User: The target is a DUF7662 domain-containing protein from Eubacteriales.

Target sequence: MGMPKGDKYIGLTRFLEKSNEDKLTLSFAQIESLIGDSLPLSAKVHRAFWSNTKTHSVAYGWMNANYRTIDVDLGNELITFKKS

Starting antibody Fv, numbered sequentially along each chain: VH: EVQLVESGGGLVQPGGSLRLSCAASGFTFSSYSMSWVRQAPGKGLEWVSLILYVFDFTYYADSVKGRFTISRDNSKNTLYLQMNSLRAEDTAVYYCARAALLRSKWVMDVWGQGTLVTVSS VL: DIQMTQSPSSLSASVGDRVTITCQASQDIDNKLNWYQQKPGKAPKLLIYDASYLHTGVPSRFSGSGSGTDFTFTISSLQPEDIATYYCQQSYDFLWTFGQGTKVEIK

The predicted pose of the binder on its target:
């Protein structure tokens, strides 16, 4: 079992690490800007993509910065992160 | 048509301060991230700082962190770099660059012509 | 931070020659690598982004390839106006870094 190579989501981690906000809501477009890459289709259609589990590589993006997702609004394309 | 024009360079003594400006035109300034990149005489390019359009979040190279402050005024289409506690190794031409997403990847796609900062005792 | 190492530091070639410059990253950066051209006395200019895509208006003699840690920049037929220093730059995270540059001259 290996860790994922290259962290596609490191830009989100670095952004959240520098944030002092207890809670942040980001659009899919803002998240894409922060990661410098496209989100996959599954991010835009499946709530489970945004779950707080380190078995999915995307979760390292916010969990490594000590945030968790607390709201997933696929209809409005918004994700809310809360500082752990 | 898209233009970036830096100003504010000059001669300054070590320990001094200087503020650089970058006037932007020909594009919607508030929709782009902005960066400073410097080049010491006869040397290569060194990235200095970035301000994201997302919440105006800022990032700095370790060599300038704590001494330099990047900021922007979207109402004036102007980017700034406040440089404090200047050192001889800060002597360089300072370029302003527009940061854009192409294929969702960050690039610096428009550059100014630079302004020279000389730090000398 | 992510270190970018270019090779060679300088080269001299004849008009029409194929020129190859390499860039190595100290870690996997996926395809998040750009190439810039800086002619003497001028500001840098973006040539290639996302490792292999030509920026608008860049002549087709310029190309890029690679992924992960090893990247290559090629000028298929060197022209007199290609005298410049070429830089790779990673955008993997927000602590961007450049290679040290490769100076290209005409024999």
């Amino acid at each position: 079992m290996g860790m994922p190579k290259g962290d596609k989501y490191i830009g989100l981690t670095r952004f959240l690490e520098k944030s002092n906000e207890d809670k942040l809501t980001l659009s899919f477009a803002q998240i894409e800007s922060l990661i410098g890459d496209s989100l996959p289709l599954s991010a835009k259609v499946h709530r489970a993509f945004w779950s707080n589990t380190k078995t999915h590589s995307v979760a390292y993006g916010w969990m490594n910065a000590n945030y968790r997702t607390i709201d997933v609004d696929l209809g409005n394309e918004l994700i809310t992160f809360k500082k752990s | 048509e898209v233009q970036l024009v830096e100003s504010g360079g000059g001669l300054v003594q070590p320990g001094g301060s200087l503020r650089l400006s970058c006037a932007a035109s020909g594009f919607t300034f508030s929709s782009y991230s902005m960066s400073w990149v410097r080049q010491a005489p006869g040397k290569g390019l060194e990235w200095v700082s970035l301000i994201l359009y997302v919440f105006d979040f800022t990032y700095y190279a370790d060599s300038v962190k704590g001494r330099f402050t990047i900021s922007r005024d979207n109402s004036k289409n102007t980017l700034y770099l406040q440089m404090n506690s200047l050192r001889a190794e800060d002597t360089a031409v300072y370029y302003c660059a527009r940061a854009a997403l192409l294929r969702s990847k960050w690039v610096m796609d428009v550059w100014g012509q630079g302004t020279l900062v000389t730090v000398s005792s | 931070d992510i270190q970018m190492t270019q090779s060679p530091s300088s080269l001299s070639a004849s008009v029409g020659d194929r020129v190859t410059i390499t860039c190595q990253a100290s870690q996997d950066i996926d395809n998040k690598l750009n190439w810039y051209q800086q002619k003497p006395g001028k500001a840098p200019k973006l040539l290639i982004y996302d490792a292999s895509y030509l920026h608008t208006g860049v002549p087709s003699r310029f190309s890029g390839s690679g992924s992960g840690t090893d990247f290559t920049f090629t000028i298929s037929s060197l022209q007199p106006e290609d005298i410049a220093t070429y830089y790779c730059q990673q955008s993997y995270d927000f602590l961007w870094t450049f290679g040290q540059g490769t100076k290209v001259e005409i024999k």

All structures and binding effects here are computed, and would need experiments to confirm them.

What happens with heavy V54P and L101V together?

Model: Predicted affinity is much lower. In the starting design, heavy Val54 rests against target Phe15 and Gln30, and heavy Leu101 against target Ser33. The candidate has no reliable placement on the target. Proline may distort CDR-H2, or the shorter valine may lose its reach, but their effects cannot be separated.

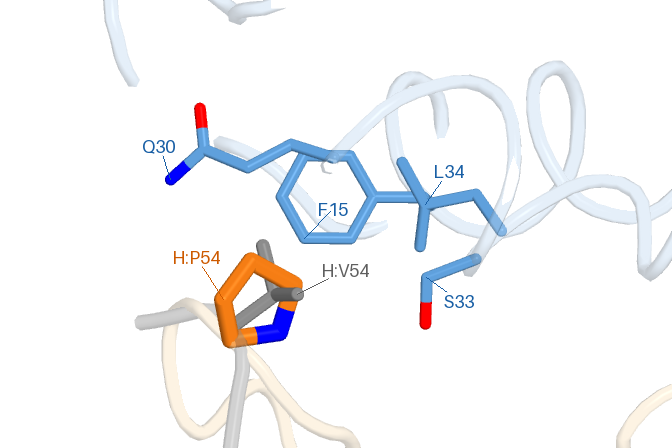
Heavy V54P, with the old side chain gray, the new one orange, and target Phe15, Gln30, Ser33 and Leu34 blue. Here and below, any dashes link polar atoms that lie close in one sampled model; some don't hold up in repeat predictions, and the text doesn't count them.

User: What about light F94I?

Model: The candidate is less likely to bind, by the model. Light Phe94 lies against target Gly11 and Leu34, and with isoleucine the binding position becomes uncertain. A branched side chain may cover this surface less well than a flat ring.

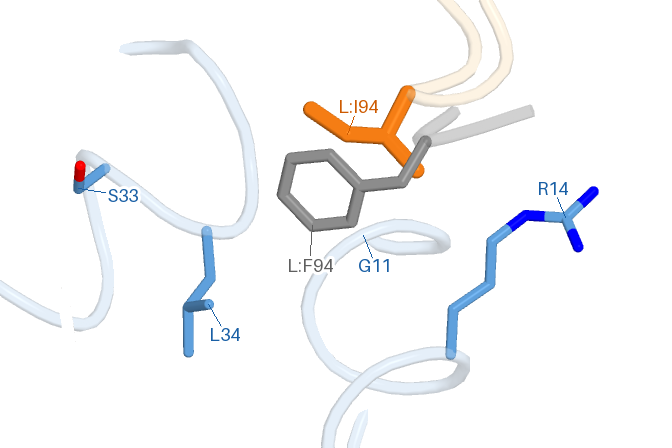
Light F94I beside target Gly11, Arg14, Ser33 and Leu34.

User: And light D93N?

Model: Predicted affinity is essentially unchanged, so the starting design remains the current lead. Neutral asparagine gives up the salt bridge to target Arg14 and finds no lasting replacement, suggesting that this charge pair contributes little.

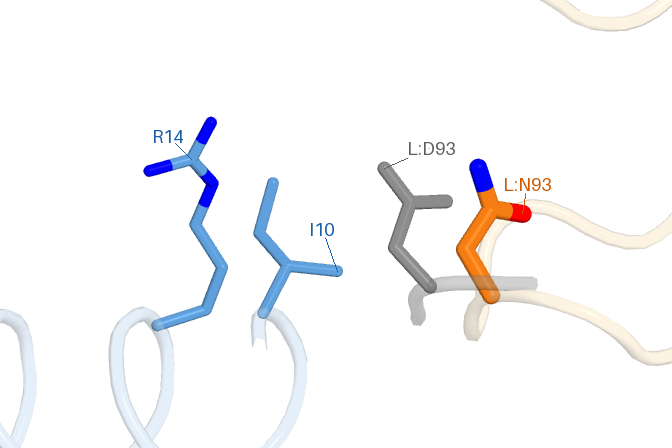
Light D93N near target Ile10 and Arg14.

User: How does heavy L101A with light K32N fare?

Model: The modelled interface deteriorates. Heavy Leu101 normally touches target Ser33, while light Lys32 hydrogen-bonds to the backbone of target Ile35 and lies against target Asp37. With both shortened, the antibody cannot be placed with confidence, and either substitution could be responsible.

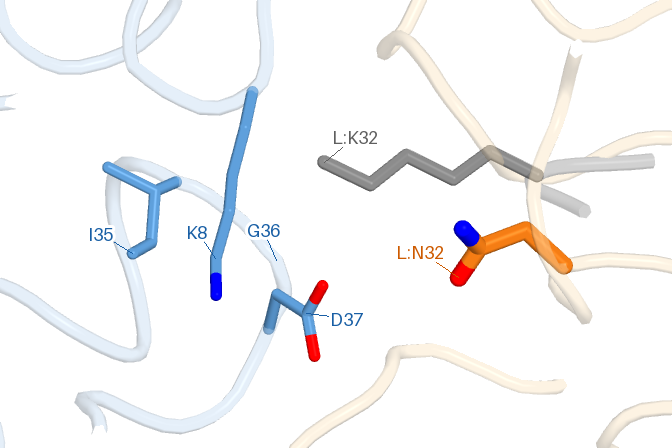
Light K32N with target Lys8, Ile35, Gly36 and Asp37.

User: What does heavy L101F do?

Model: Predicted affinity is higher, and this candidate becomes the current lead. Where leucine meets only target Ser33, phenylalanine also covers target Glu32 and Gly36. Glycine leaves the backbone accessible, which may suit a broad ring. The gain comes despite losing the bridge from light Asp93 to target Arg14 and the hydrogen bond from heavy Ser104 to target Ser38.

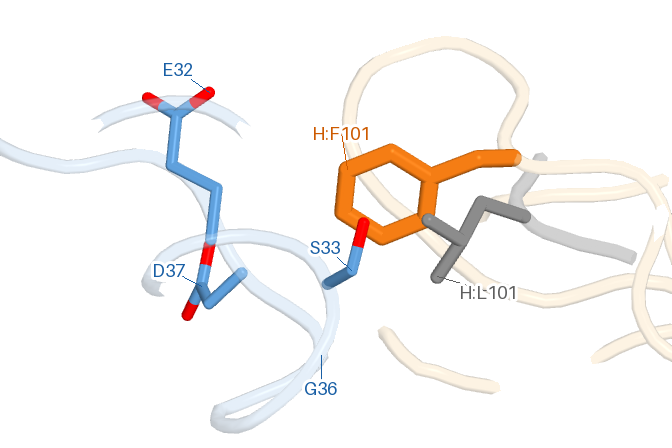
Heavy L101F beside target Glu32, Ser33, Gly36 and Asp37.

User: And heavy F57L?

Model: Predicted affinity is lower than for the current lead. Heavy Phe57 spans Arg14, Phe15 and Lys18 on a target helix, whereas leucine reaches only target Phe15. The ring probably matters because it can meet the long carbon chains of the basic residues as well as their aromatic neighbour.

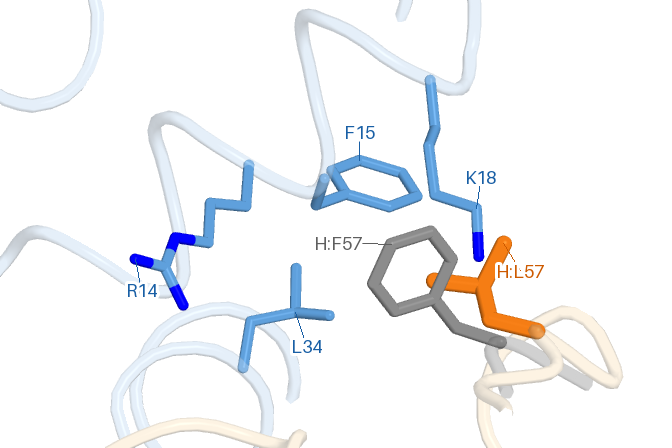
Heavy F57L with target Arg14, Phe15, Lys18 and Leu34.

User: What if heavy F55N is paired with heavy S104L?

Model: By the model, this pair is less likely to bind. Heavy Phe55 contacts target Phe15 and Leu26, but asparagine only grazes the former. Heavy Leu104 adds contact with target Glu32, yet lacks the backbone hydrogen bond that serine makes with target Asp37. Either loss could explain the decline.

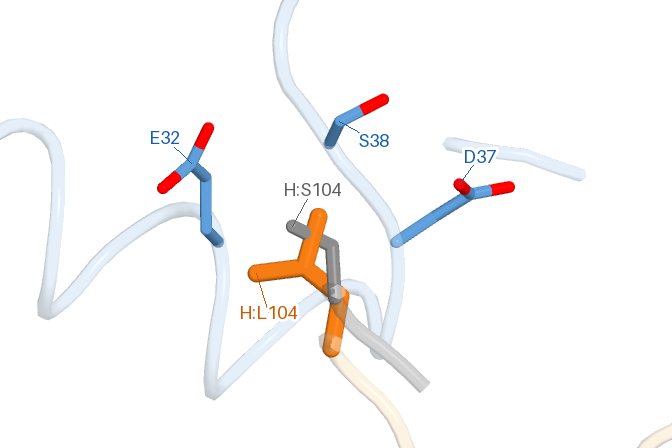
Heavy S104L near target Glu32, Asp37 and Ser38.

User: How about heavy V54I with heavy F55I?

Model: The modelled interface deteriorates sharply. Heavy Ile54 keeps valine's contacts with target Gln30 and Leu34, while heavy Ile55 holds target Phe15 but loses target Leu26. The hydrogen bond from heavy Tyr53 to target Ser33 also disappears, so the adjacent isoleucines may together unsettle the loop's fit.

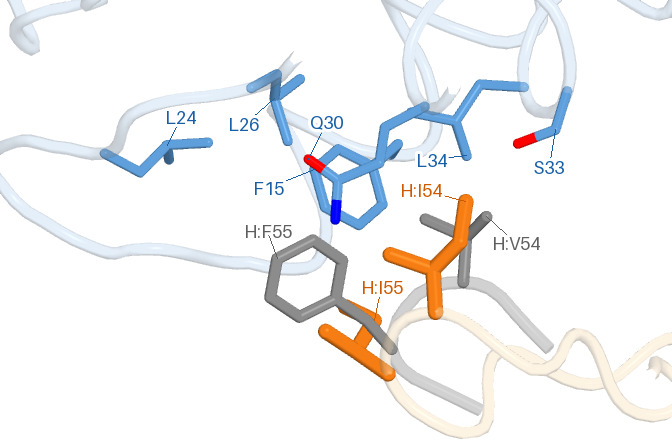
Heavy V54I and F55I among target Phe15, Leu26, Gln30, Ser33 and Leu34.

User: What follows from heavy F101D?

Model: Predicted affinity is far lower. The ring covering target Glu32, Ser33 and Gly36 is gone, and no dependable binding arrangement emerges. Aspartate offers less surface and is plausibly repelled by target Glu32 and Asp37.

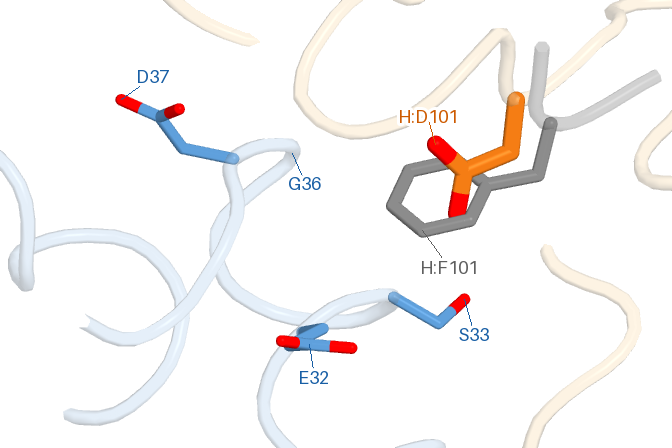
Heavy F101D with target Glu32, Ser33, Gly36 and Asp37.

User: And heavy L52R with light D30A?

Model: This candidate is much less likely to bind, by the model. Heavy Leu52 only brushes target Ser33 and Leu34, whereas arginine hydrogen-bonds to their backbones. Light Ala30 removes a negative charge near target Asp37. Both sound helpful, but the antibody shifts, separating heavy Val54, Phe55 and Ser104 from their packing against target Gln30, Leu26 and Asp37, respectively. The bulky arginine may force that move, though it is not tested alone.

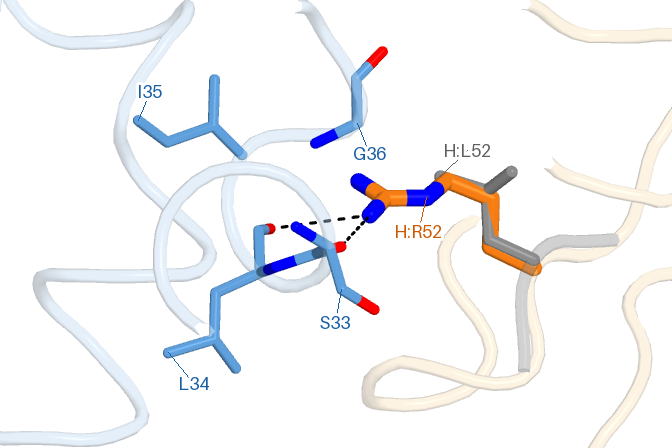
Heavy L52R near target Ser33, Leu34, Ile35 and Gly36, with the old binder laid onto the new pose.

User: What does heavy Y59D give?

Model: Lower predicted affinity. Tyrosine merely skims target Gly11 and Arg14, while aspartate forms salt bridges with target Arg14 and Lys18. However, heavy Tyr53 loses its hydrogen bond to target Ser33, and heavy Val54 leaves target Leu34. Charged groups must shed water to pair, so the bridges may not repay those losses.

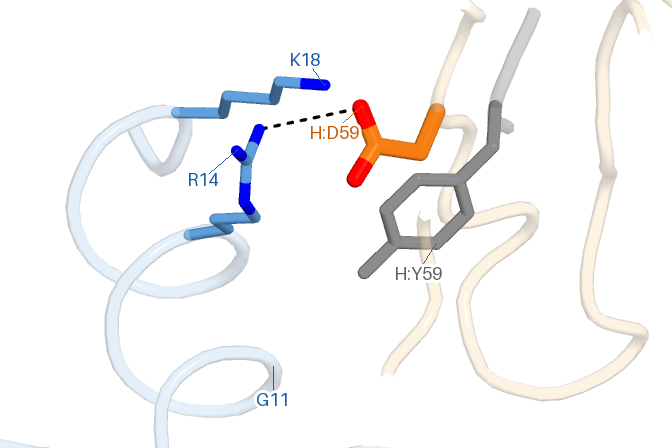
Heavy Y59D beside target Gly11, Arg14 and Lys18.

User: What about heavy K105R and W106Y together?

Model: The modelled interface improves, and both substitutions join the current lead. Arginine preserves the salt bridge to target Asp37. Tyrosine keeps tryptophan's packing and hydrogen bond at target Ser33, and adds target Gly36. Heavy Leu52, Val54 and Phe55 gain contacts too, and light Asp30 no longer sits near target Asp37. The pair may allow a closer fit, but neither can be credited alone.

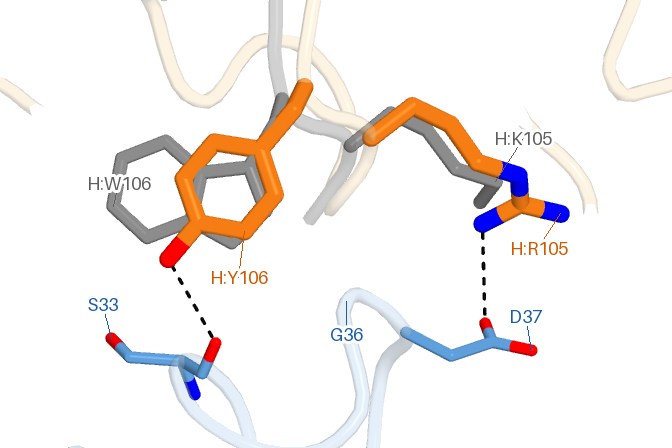
Heavy K105R and W106Y with target Ser33, Gly36 and Asp37.

User: How does heavy F57H with light F94G compare?

Model: Predicted affinity is much lower. In the current lead, heavy Phe57 covers target Arg14, Phe15 and Lys18, and light Phe94 covers target Leu34, Ile35 and Gly36. The candidate's placement is unresolved, perhaps because it gives up hydrophobic surface on both chains at once.

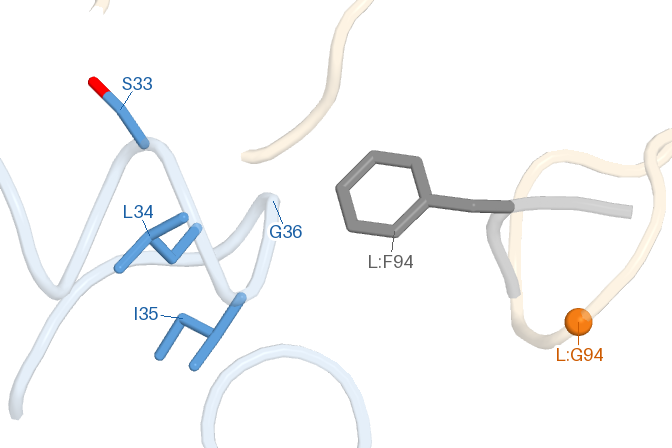
Light F94G near target Ser33, Leu34, Ile35 and Gly36, with the candidate laid onto the earlier design's pose.

User: And heavy F55H?

Model: The candidate is more likely to bind, by the model, and becomes the current lead. Phenylalanine touches target Phe15, Leu26, Gln30 and Leu34, while histidine retains only target Phe15, so the contacts do not explain the gain. A smaller, more polar ring may suit this site. The earlier asparagine and isoleucine lack a ring, but each comes with another substitution.

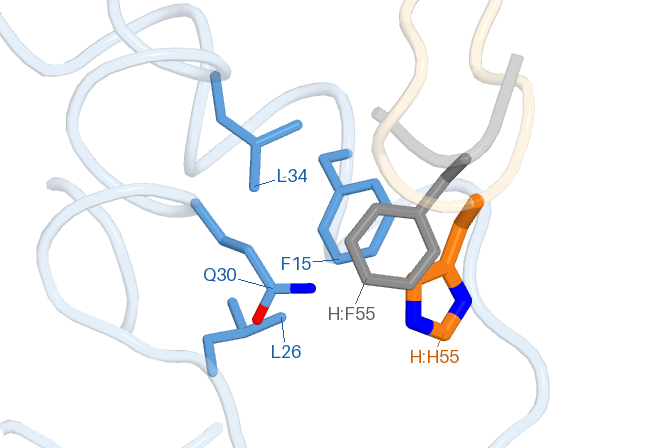
Heavy F55H among target Phe15, Leu26, Gln30 and Leu34.

User: What happens with heavy F101R?

Model: The modelled interface deteriorates greatly. Arginine forms a salt bridge with target Glu32 and hydrogen bonds with target Ser38 and the Asp37 backbone. However, it abandons the ring's packing over target Ser33 and Gly36, and light Lys32 loses its hydrogen bond to that glycine's backbone. Covering this patch seems to matter more than matching its charge.

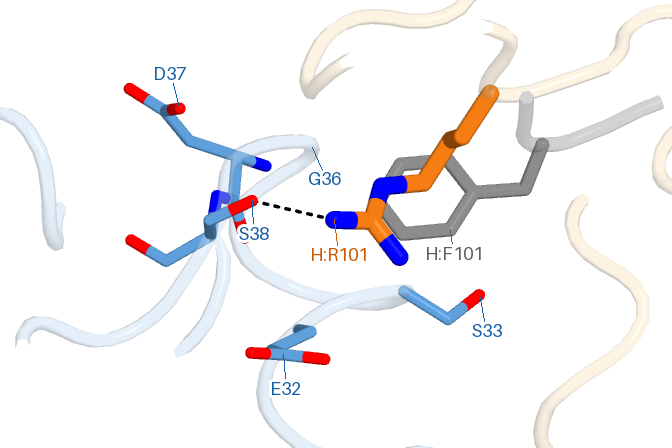
Heavy F101R with target Glu32, Ser33, Gly36, Asp37 and Ser38.

User: What about heavy Y53D?

Model: Binding is far less likely, by the model. Heavy Tyr53 both leans on and hydrogen-bonds to target Ser33, and with aspartate there is no convincing docked position. The short, charged side chain probably cannot reproduce that combination of reach and packing.

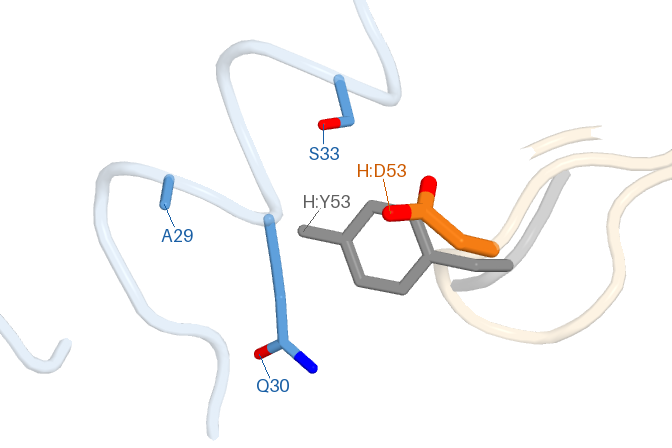
Heavy Y53D near target Ala29, Gln30 and Ser33, with the candidate laid onto the earlier design's pose.

User: Which design is best overall?

Model: The one carrying heavy F55H, L101F, K105R and W106Y, with the light chain unchanged. Its predicted affinity is far higher than the starting design's, and its interface is modelled with confidence.

Its sequence is: VH: EVQLVESGGGLVQPGGSLRLSCAASGFTFSSYSMSWVRQAPGKGLEWVSLILYVHDFTYYADSVKGRFTISRDNSKNTLYLQMNSLRAEDTAVYYCARAAFLRSRYVMDVWGQGTLVTVSS VL: DIQMTQSPSSLSASVGDRVTITCQASQDIDNKLNWYQQKPGKAPKLLIYDASYLHTGVPSRFSGSGSGTDFTFTISSLQPEDIATYYCQQSYDFLWTFGQGTKVEIK

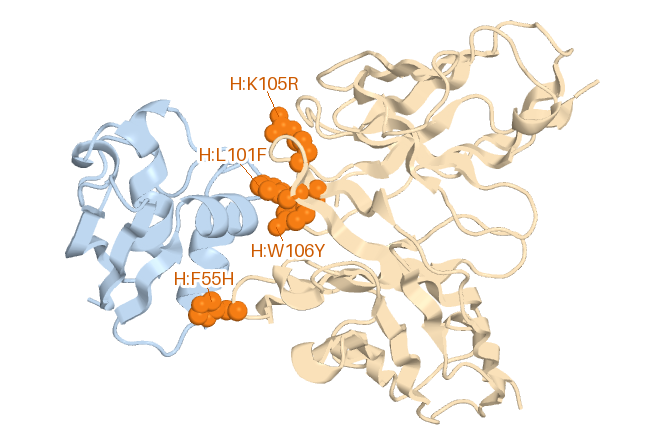
The whole final complex, with the target pale blue, the binder pale orange, and side chains that differ from the start as orange spheres.

User: What does this target want from a binder?

Model: The predictions favor aromatic coverage of the target stretch from Glu32 to Asp37, where a helix runs into a loop. Heavy Phe101 and light Phe94 supply flat hydrophobic surfaces, while heavy Tyr53 and Tyr106 combine packing with hydrogen bonds to target Ser33. Positive side chains at heavy 105 and light 32 pair with target Asp37.

Nearby, the predictions favor phenylalanine at heavy 57 across target Arg14, Phe15 and Lys18, and histidine at heavy 55 against target Phe15. Heavy Leu52 and Val54 provide compact hydrophobic contact with target Leu34.

They argue against either charge at heavy 101, aspartate at heavy 53, and replacing the rings at heavy 57 or light 94. Salt bridges to target Arg14 bring no evident predicted benefit, and new polar contacts appear a poor trade when they displace existing packing.